Interviewer: The site has a lone aromatic residue, a phenylalanine on a helix beside strands rich in valine and isoleucine. It belongs to a cupin type-1 domain-containing protein from Trichosporon asahii var. asahii.

The target sequence is MPANPVIKKDDVKFEDRTHWLNKSVSFKQARLANQAGMSKSAVNLNVLGPDMESTEMHAHSSAEEWLYIIRGSGTLFLIPPGPSPLSTKDDPDAASKIQECTLEPGDFVGLPVPQQWAHTLKAGKGGIEYLVGANCYDAGVCQYPLKNKTLIIANVQRVTCDTDAFQGGCCK

The starting minibinder, 76 residues long, is GNEVYRKLIRLLLVVKPGNPEAANLPDEQADEILKYIREEDQKGLEKAFKKFKVVKPADIKKYAKFFIKVLLALMK

Predicted complex (target, then binder):
């Protein structure tokens, strides 16, 4: 029997989320698309308490990503595109280039592939609730310009390395 | 198959030598690169990077070393 396509509010399954690179990430997430048995798209409902961070500042090579704000408010932190899209260089000036944009209910964020704007969201004093969606992908690179880290993805396998290790040297 | 690793080879070449043409690397060339990676043949990989013009000469040795380490770890 195919699953009922409707997930009623009372049937939504929330999980606690943390981030391997940012200890300040702690929030509730419901993986709605996964719960509905979808395999090509991810759609998650994120509920962040006051001042919580959604992730670490990052950009994906392979995810076309969007956010839609339902409730509350927050600040989207952005690093604008550099001269080389998806640069893996450690940019010592990256933090000085951070831009801020307040997000409120009804606001939308779109990040076409390859993502050129590194981004992360921080909840305001009243928290924030939003949908985040993206395509699923089987090969990808995620760059963390403020931490000199690159995450490299093949299916379920993950490798992290210092971004400057592209010059040789250390990989896990 | 090889399809995921072909995509990843293209992505990595685009990202760090910053070679946007690597997005279009033919499957046959990606497969040759992948063969040298599976064999841990750094000299063969260096020659392939040079032959296919996907990495600047000064960077060839370091990227060959990096690709072997990363892709072998992902294949485990």
């Amino acid at each position: 029997m195919p699953a009922n396509p409707v997930i009623k509010k009372d049937d939504v399954k929330f999980e606690d989320r943390t981030h391997w690179l940012n200890k300040s990430v702690s929030f509730k997430q419901a993986r709605l698309a996964n719960q509905a048995g979808m395999s090509k798209s991810a759609v998650n409902l994120n509920v962040l308490g006051p001042d919580m961070e959604s992730t670490e500042m990052h950009a994906h090579s392979s995810a076309e990503e969007w956010l839609y704000i339902i409730r509350g408010s927050g600040t989207l932190f952005l690093i604008p595109p550099g001269p080389s899209p998806l640069s893996t260089k450690d940019d010592p000036d990256a933090a000085s280039k951070i831009q801020e944009c307040t997000l409120e209910p009804g606001d939308f964020v779109g990040l076409p592939v390859p993502q050129q704007w590194a981004h992360t969201l921080k909840a305001g004093k009243g928290g924030i609730e939003y949908l985040v969606g993206a395509n699923c992908y089987d090969a990808g690179v995620c760059q963390y310009p403020l931490k000199n880290k690159t995450l490299i993805i093949a299916n379920v396998q993950r490798v992290t390395c210092d971004t400057d290790a592209f010059q040789g040297g250390c990989c896990k | 198959g090889n399809e995921v690793y072909r995509k990843l080879i293209r992505l990595l070449l685009v990202v760090k030598p910053g070679n946007p043409e690597a997005a279009n690397l033919p499957d046959e060339q990606a497969d040759e690169i992948l063969k040298y990676i599976r064999e841990e043949d750094q000299k063969g990989l260096e020659k392939a990077f040079k032959k296919f013009k996907v990495v600047k000469p000064a960077d060839i040795k370091k990227y060959a070393k990096f690709f072997i380490k990363v892709l072998l770890a992902l294949m485990k």

How do they meet?

Designer: Binder helix 1 runs past target D138, A139 and I152 to that phenylalanine, F166. Helix 5 also touches F166 and I152, and reaches V159. Every structure and binding outcome here is a prediction, with no measurement behind it.

Interviewer: Do the binder swaps L8V and K16F weaken binding?

Designer: No, predicted binding improves, and both join the running best. In helix 1, F16 keeps lysine's contact with target F166 and adds T150 and C161, while V8 only grazes I152, where leucine rested. The ring's wider nonpolar contact plausibly helps, though neither swap is tested alone.

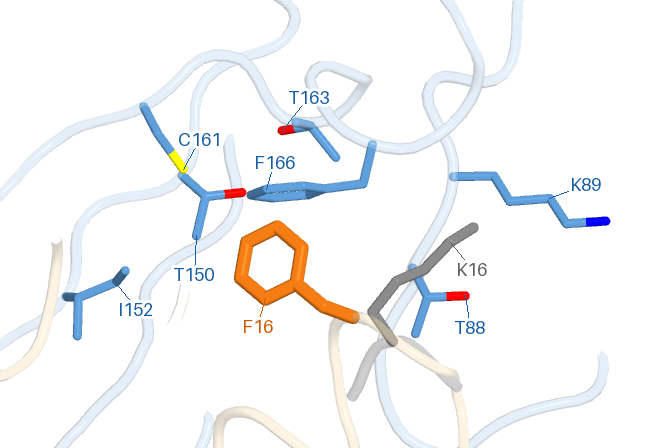
K16F near target T150, C161 and F166, with the old side chain gray, the new one orange and target residues blue. Throughout, dashed lines are the polar contacts of just the one model drawn; some don't hold up in repeat predictions, and the text doesn't count them.

Interviewer: Would L74M with K76V bind better or worse?

Designer: Far worse, by prediction. In helix 5, L74 lies against target I152, A154 and Q157 through V159. Methionine gains I153 but loses Q157 and R158, and the terminal valine drops lysine's faint touch on Q157. Looser cover of that strand may be the cost.

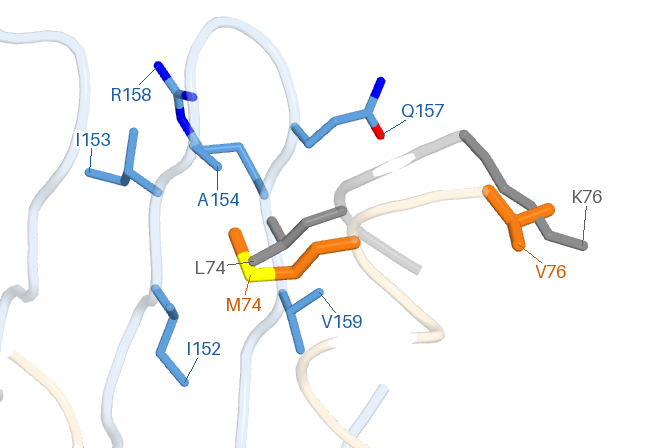
L74M and K76V with target I152, A154, Q157 and V159.

Interviewer: Estimate the effect of F66E with L74K.

Designer: They likely impair binding severely. E66 trades target C161 for A165 and F166. K74 makes a backbone hydrogen bond to Q157 but leaves I152 and A154. Both put charge against nonpolar surface, probably at a cost in shedding water.

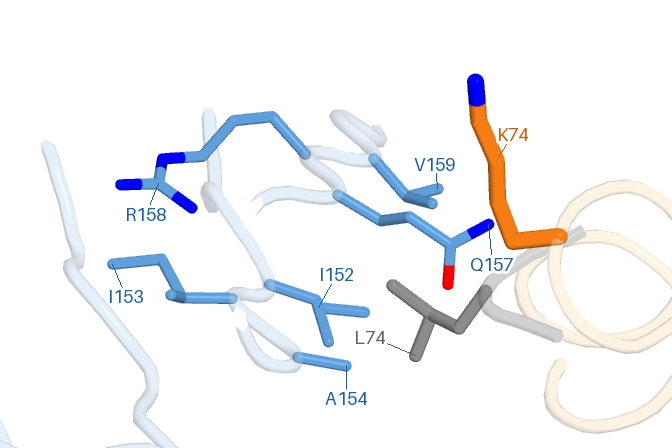
L74K with target I152, A154, Q157 and V159.

Interviewer: Is A73T a gain or a loss?

Designer: Seemingly a wash in the model, so alanine stays. Threonine settles against target V159, which alanine only brushes, but the extra contact brings no evident benefit.

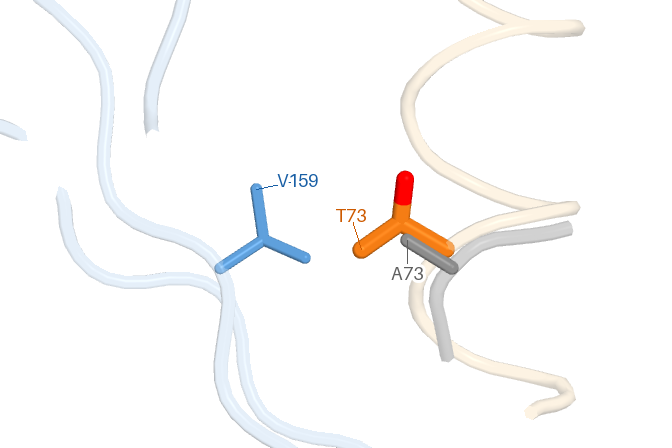
A73T beside target V159.

Interviewer: Can Y63N with K76A out-bind the running best?

Designer: No, it is predicted to tie, and neither is kept. Asparagine nearly loses tyrosine's contact with target F166, and A76 stays off the target. Neither original side chain appears essential.

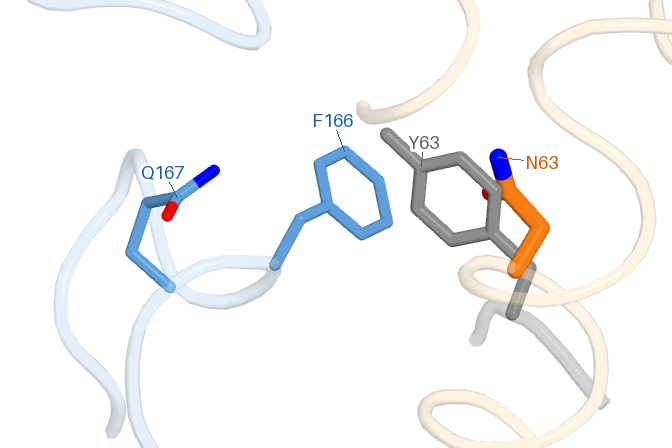
Y63N with target F166 and Q167.

Interviewer: Briefly, F16L with K76F?

Designer: Computed binding falls. L16 gives up target T150, C161 and F166 and merely skims T88, Q143 and T163, while F76 finds no lasting contact. Losing the hold on F166 is a plausible cause.

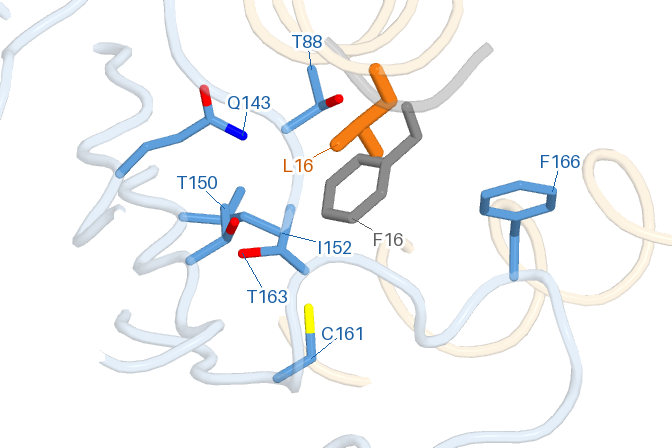
F16L with target T88, Q143, T150 and F166.

Interviewer: Does L12Y with K62Q bind less well?

Designer: Yes, far less well in the prediction. Binder L12 rests on target I152 and K62 on F166, but the variant cannot be placed reliably. Tyrosine might crowd I152, though there are no new contacts to check that against.

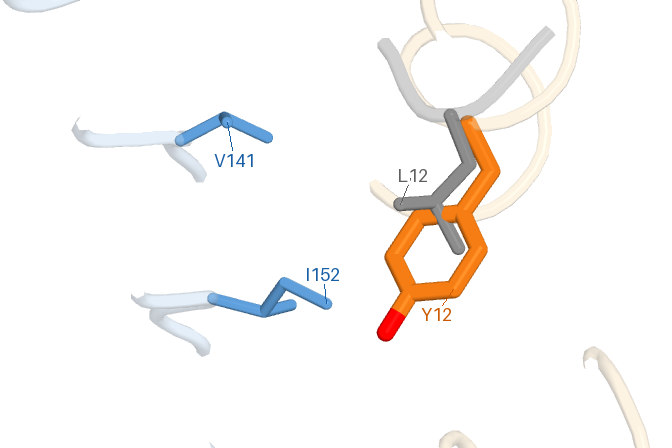
L12Y with target V141 and I152.

Interviewer: Better or worse with V4Q and F16Y?

Designer: Much worse, as modelled. Q4 keeps target A154 and N155 but loses D138. Y16 hydrogen-bonds to Q143 and T150 in place of phenylalanine's nonpolar contacts. Those bonds may not repay the lost packing, but either swap could be responsible.

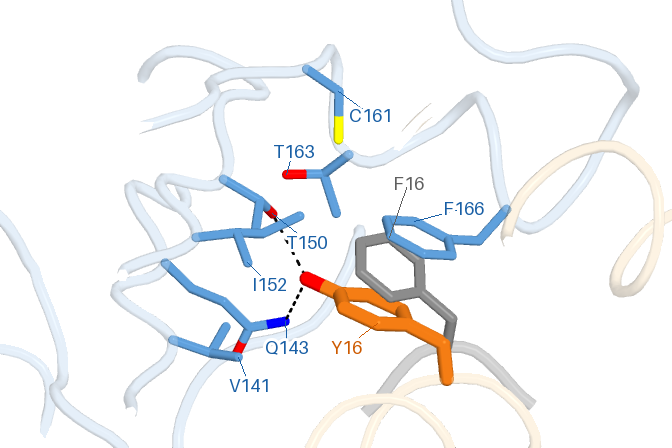
F16Y with target Q143, T150 and F166.

Interviewer: What is your estimate for V4T with L11H?

Designer: A large predicted impairment. T4 hydrogen-bonds to target D138 but leaves N155. H11 stays on A139 and G140, like leucine, and bonds to S61 and S62. Polar groups already bond well with water, so moving them into an interface need not pay.

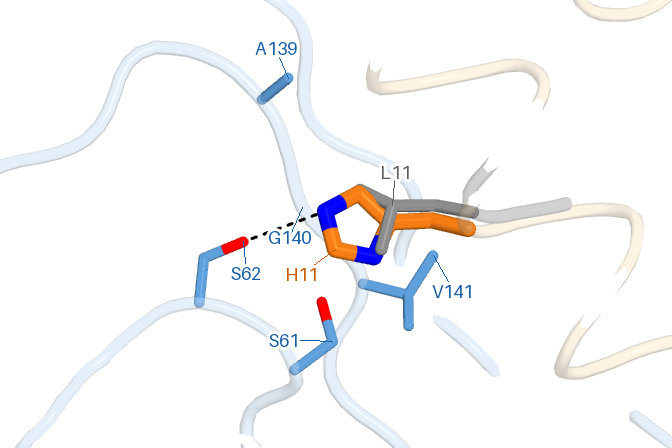
L11H with target S61, S62, A139 and G140.

Interviewer: Gain or loss for F66I with L74Q?

Designer: A heavy loss, by the look of the model. I66 shifts from target C161 to F166. Q74 bonds to the backbone of I152 but loses Q157 and R158. Its amide may suit this greasy patch poorly, though the effects cannot be separated.

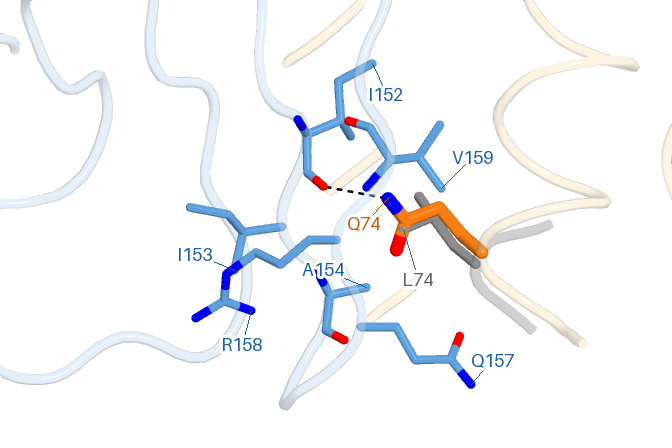
L74Q with target I152, A154 and V159.

Interviewer: Can V15I with K62Q beat the running best?

Designer: Yes, it is predicted to, and both carry forward. I15 keeps target L86 and reaches T88 and V141, so its extra carbon may fill spare room. Q62 touches G168, where lysine touched F166. Since this design tolerates K62Q, L12Y becomes the likelier culprit in the earlier pairing.

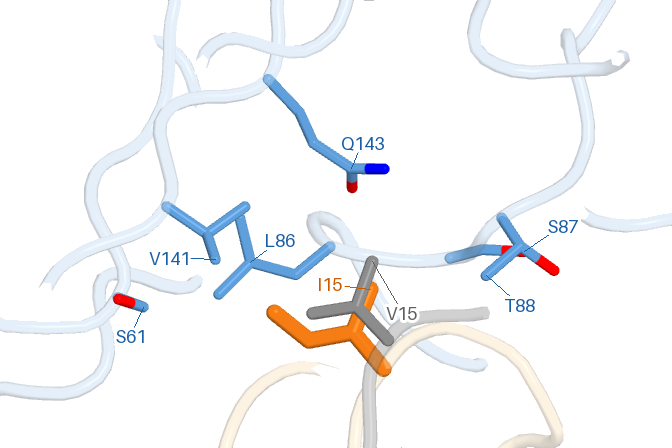
V15I with target L86, T88 and V141.

Interviewer: In short, L11I with F16I?

Designer: No real effect is predicted, so neither is adopted. I11 keeps target A139 and V141 but loses G140. I16 loses T150 and a backbone hydrogen bond to T88, yet still touches T88 and, unlike the earlier leucine, F166. Nonpolar contact there may matter more than having a ring.

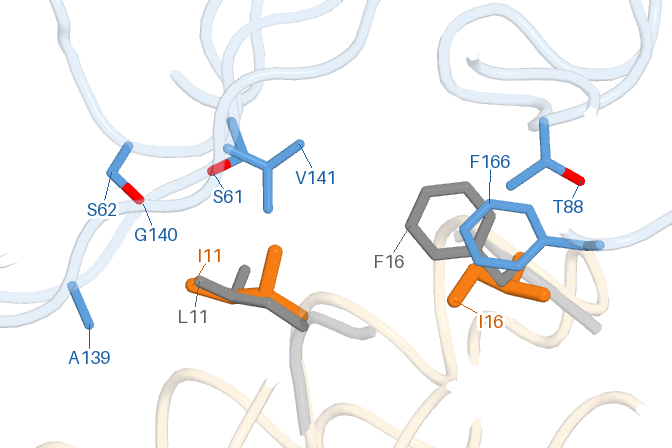
L11I and F16I with target T88, A139, V141 and F166.

Interviewer: Does V70T with L74F reduce binding?

Designer: Yes, in the model. F74 keeps leucine's partners and adds a backbone hydrogen bond to target Q157. T70, however, only grazes I152 and V159, whereas valine sat firmly on I152. That weakened contact could account for it, as could the bulkier ring.

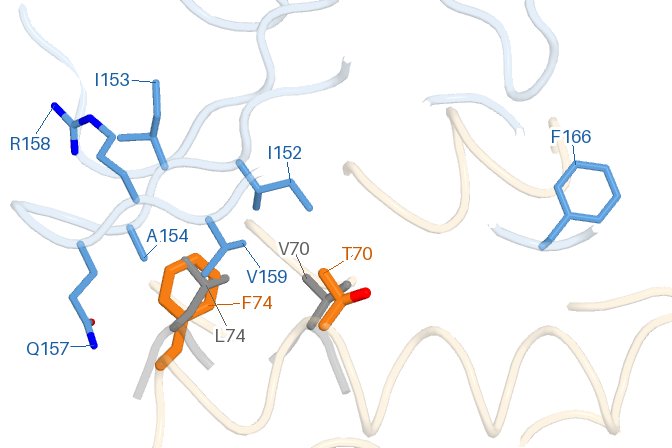
L74F and V70T with target I152, Q157 and V159.

Interviewer: Would F66V be better or worse?

Designer: Better, by prediction, and it enters the running best. Valine touches target A165 and F166, just as phenylalanine does by now. Nearby, binder Q62 gains a hydrogen bond to the A165 backbone and F67 reaches F166, although F16 leaves T88. The smaller side chain may let helix 5 seat more snugly.

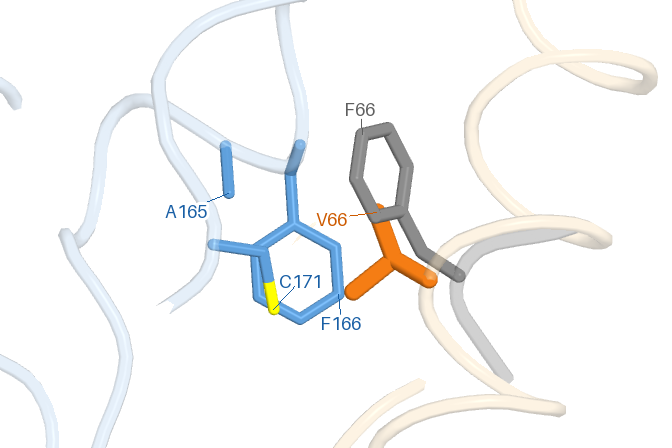
F66V with target A165, F166 and C171.

Interviewer: How would you estimate K69W with L74A?

Designer: They likely maintain binding, and are not kept. A74 loses target I152 and only brushes A154, Q157 and V159. W69 keeps lysine's contact with C171 and adds V159. The tryptophan may be compensating, or position 74 may tolerate shrinking better than other changes.

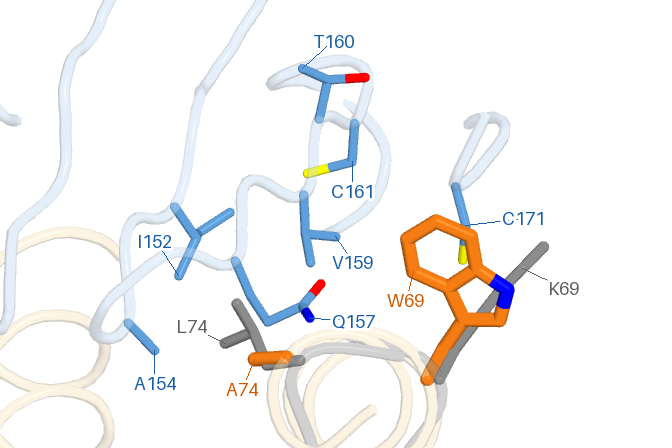
L74A and K69W with target I152, V159 and C171.

Interviewer: Is Q62E a gain or a loss?

Designer: Neither, as computed, so glutamine stays. Glutamate loses the hydrogen bond to target A165 and the contacts with F166 and G168. That bond therefore seems dispensable, and unlikely to explain the gain from F66V by itself.

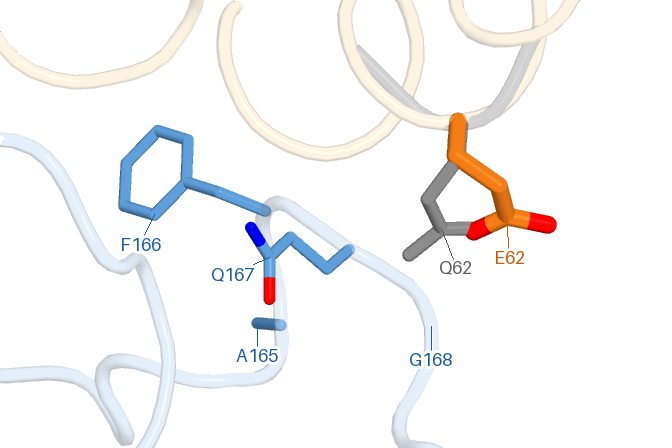
Q62E with target A165, F166 and G168.

Interviewer: Can F16E with V66F outdo the running best?

Designer: No, its predicted binding falls short. E16 trades target T150 and T163 for T88 and places a charge against F166. Restoring F66 removes the Q62 bond to A165 and the F67 contact with F166. That reverses a favorable swap, so glutamate's share is uncertain.

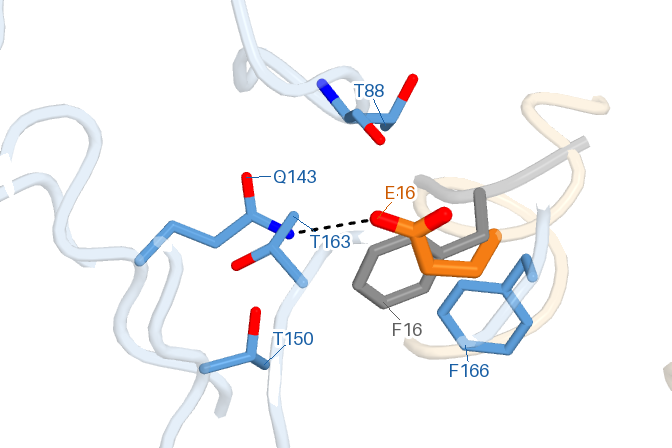
F16E with target T88, T150, T163 and F166.

Interviewer: Which design comes out best overall?

Designer: The one carrying L8V, V15I, K16F, K62Q and F66V. It is predicted to bind far better than the start, with a confidently modelled interface.

Its sequence is GNEVYRKVIRLLLVIFPGNPEAANLPDEQADEILKYIREEDQKGLEKAFKKFKVVKPADIKQYAKVFIKVLLALMK

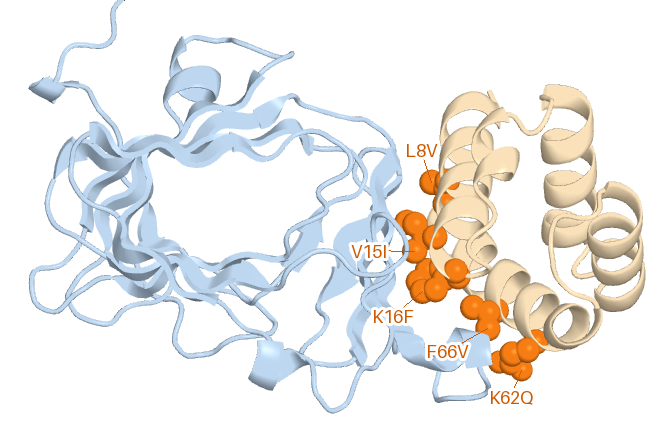
The final complex, with the target pale blue, the binder pale orange and side chains that differ from the start as orange spheres.

Interviewer: What does this target want from a binder?

Designer: The predictions favor well-fitted nonpolar side chains on both helices. Around target F166, that means phenylalanine at binder position 16, or perhaps isoleucine, and a compact valine at 66, the only gain traced to a single swap. Along the strands, they favor L11 on target A139 and V141, I15 between L86 and V141, and L12, V70 and L74 on I152, although alanine at 74 is tolerated alongside W69. Binder V4 and K7 meet target D138, with K7 forming a salt bridge that no swap tests. Positions 62, 63, 73 and 76 look more forgiving.

The predictions argue against tyrosine at 12, methionine or phenylalanine at 74, and polar or charged side chains at 4, 11, 16, 66, 70 and 74, even when they add hydrogen bonds. Those warnings come from paired swaps, so the overall pattern is firmer than any single one.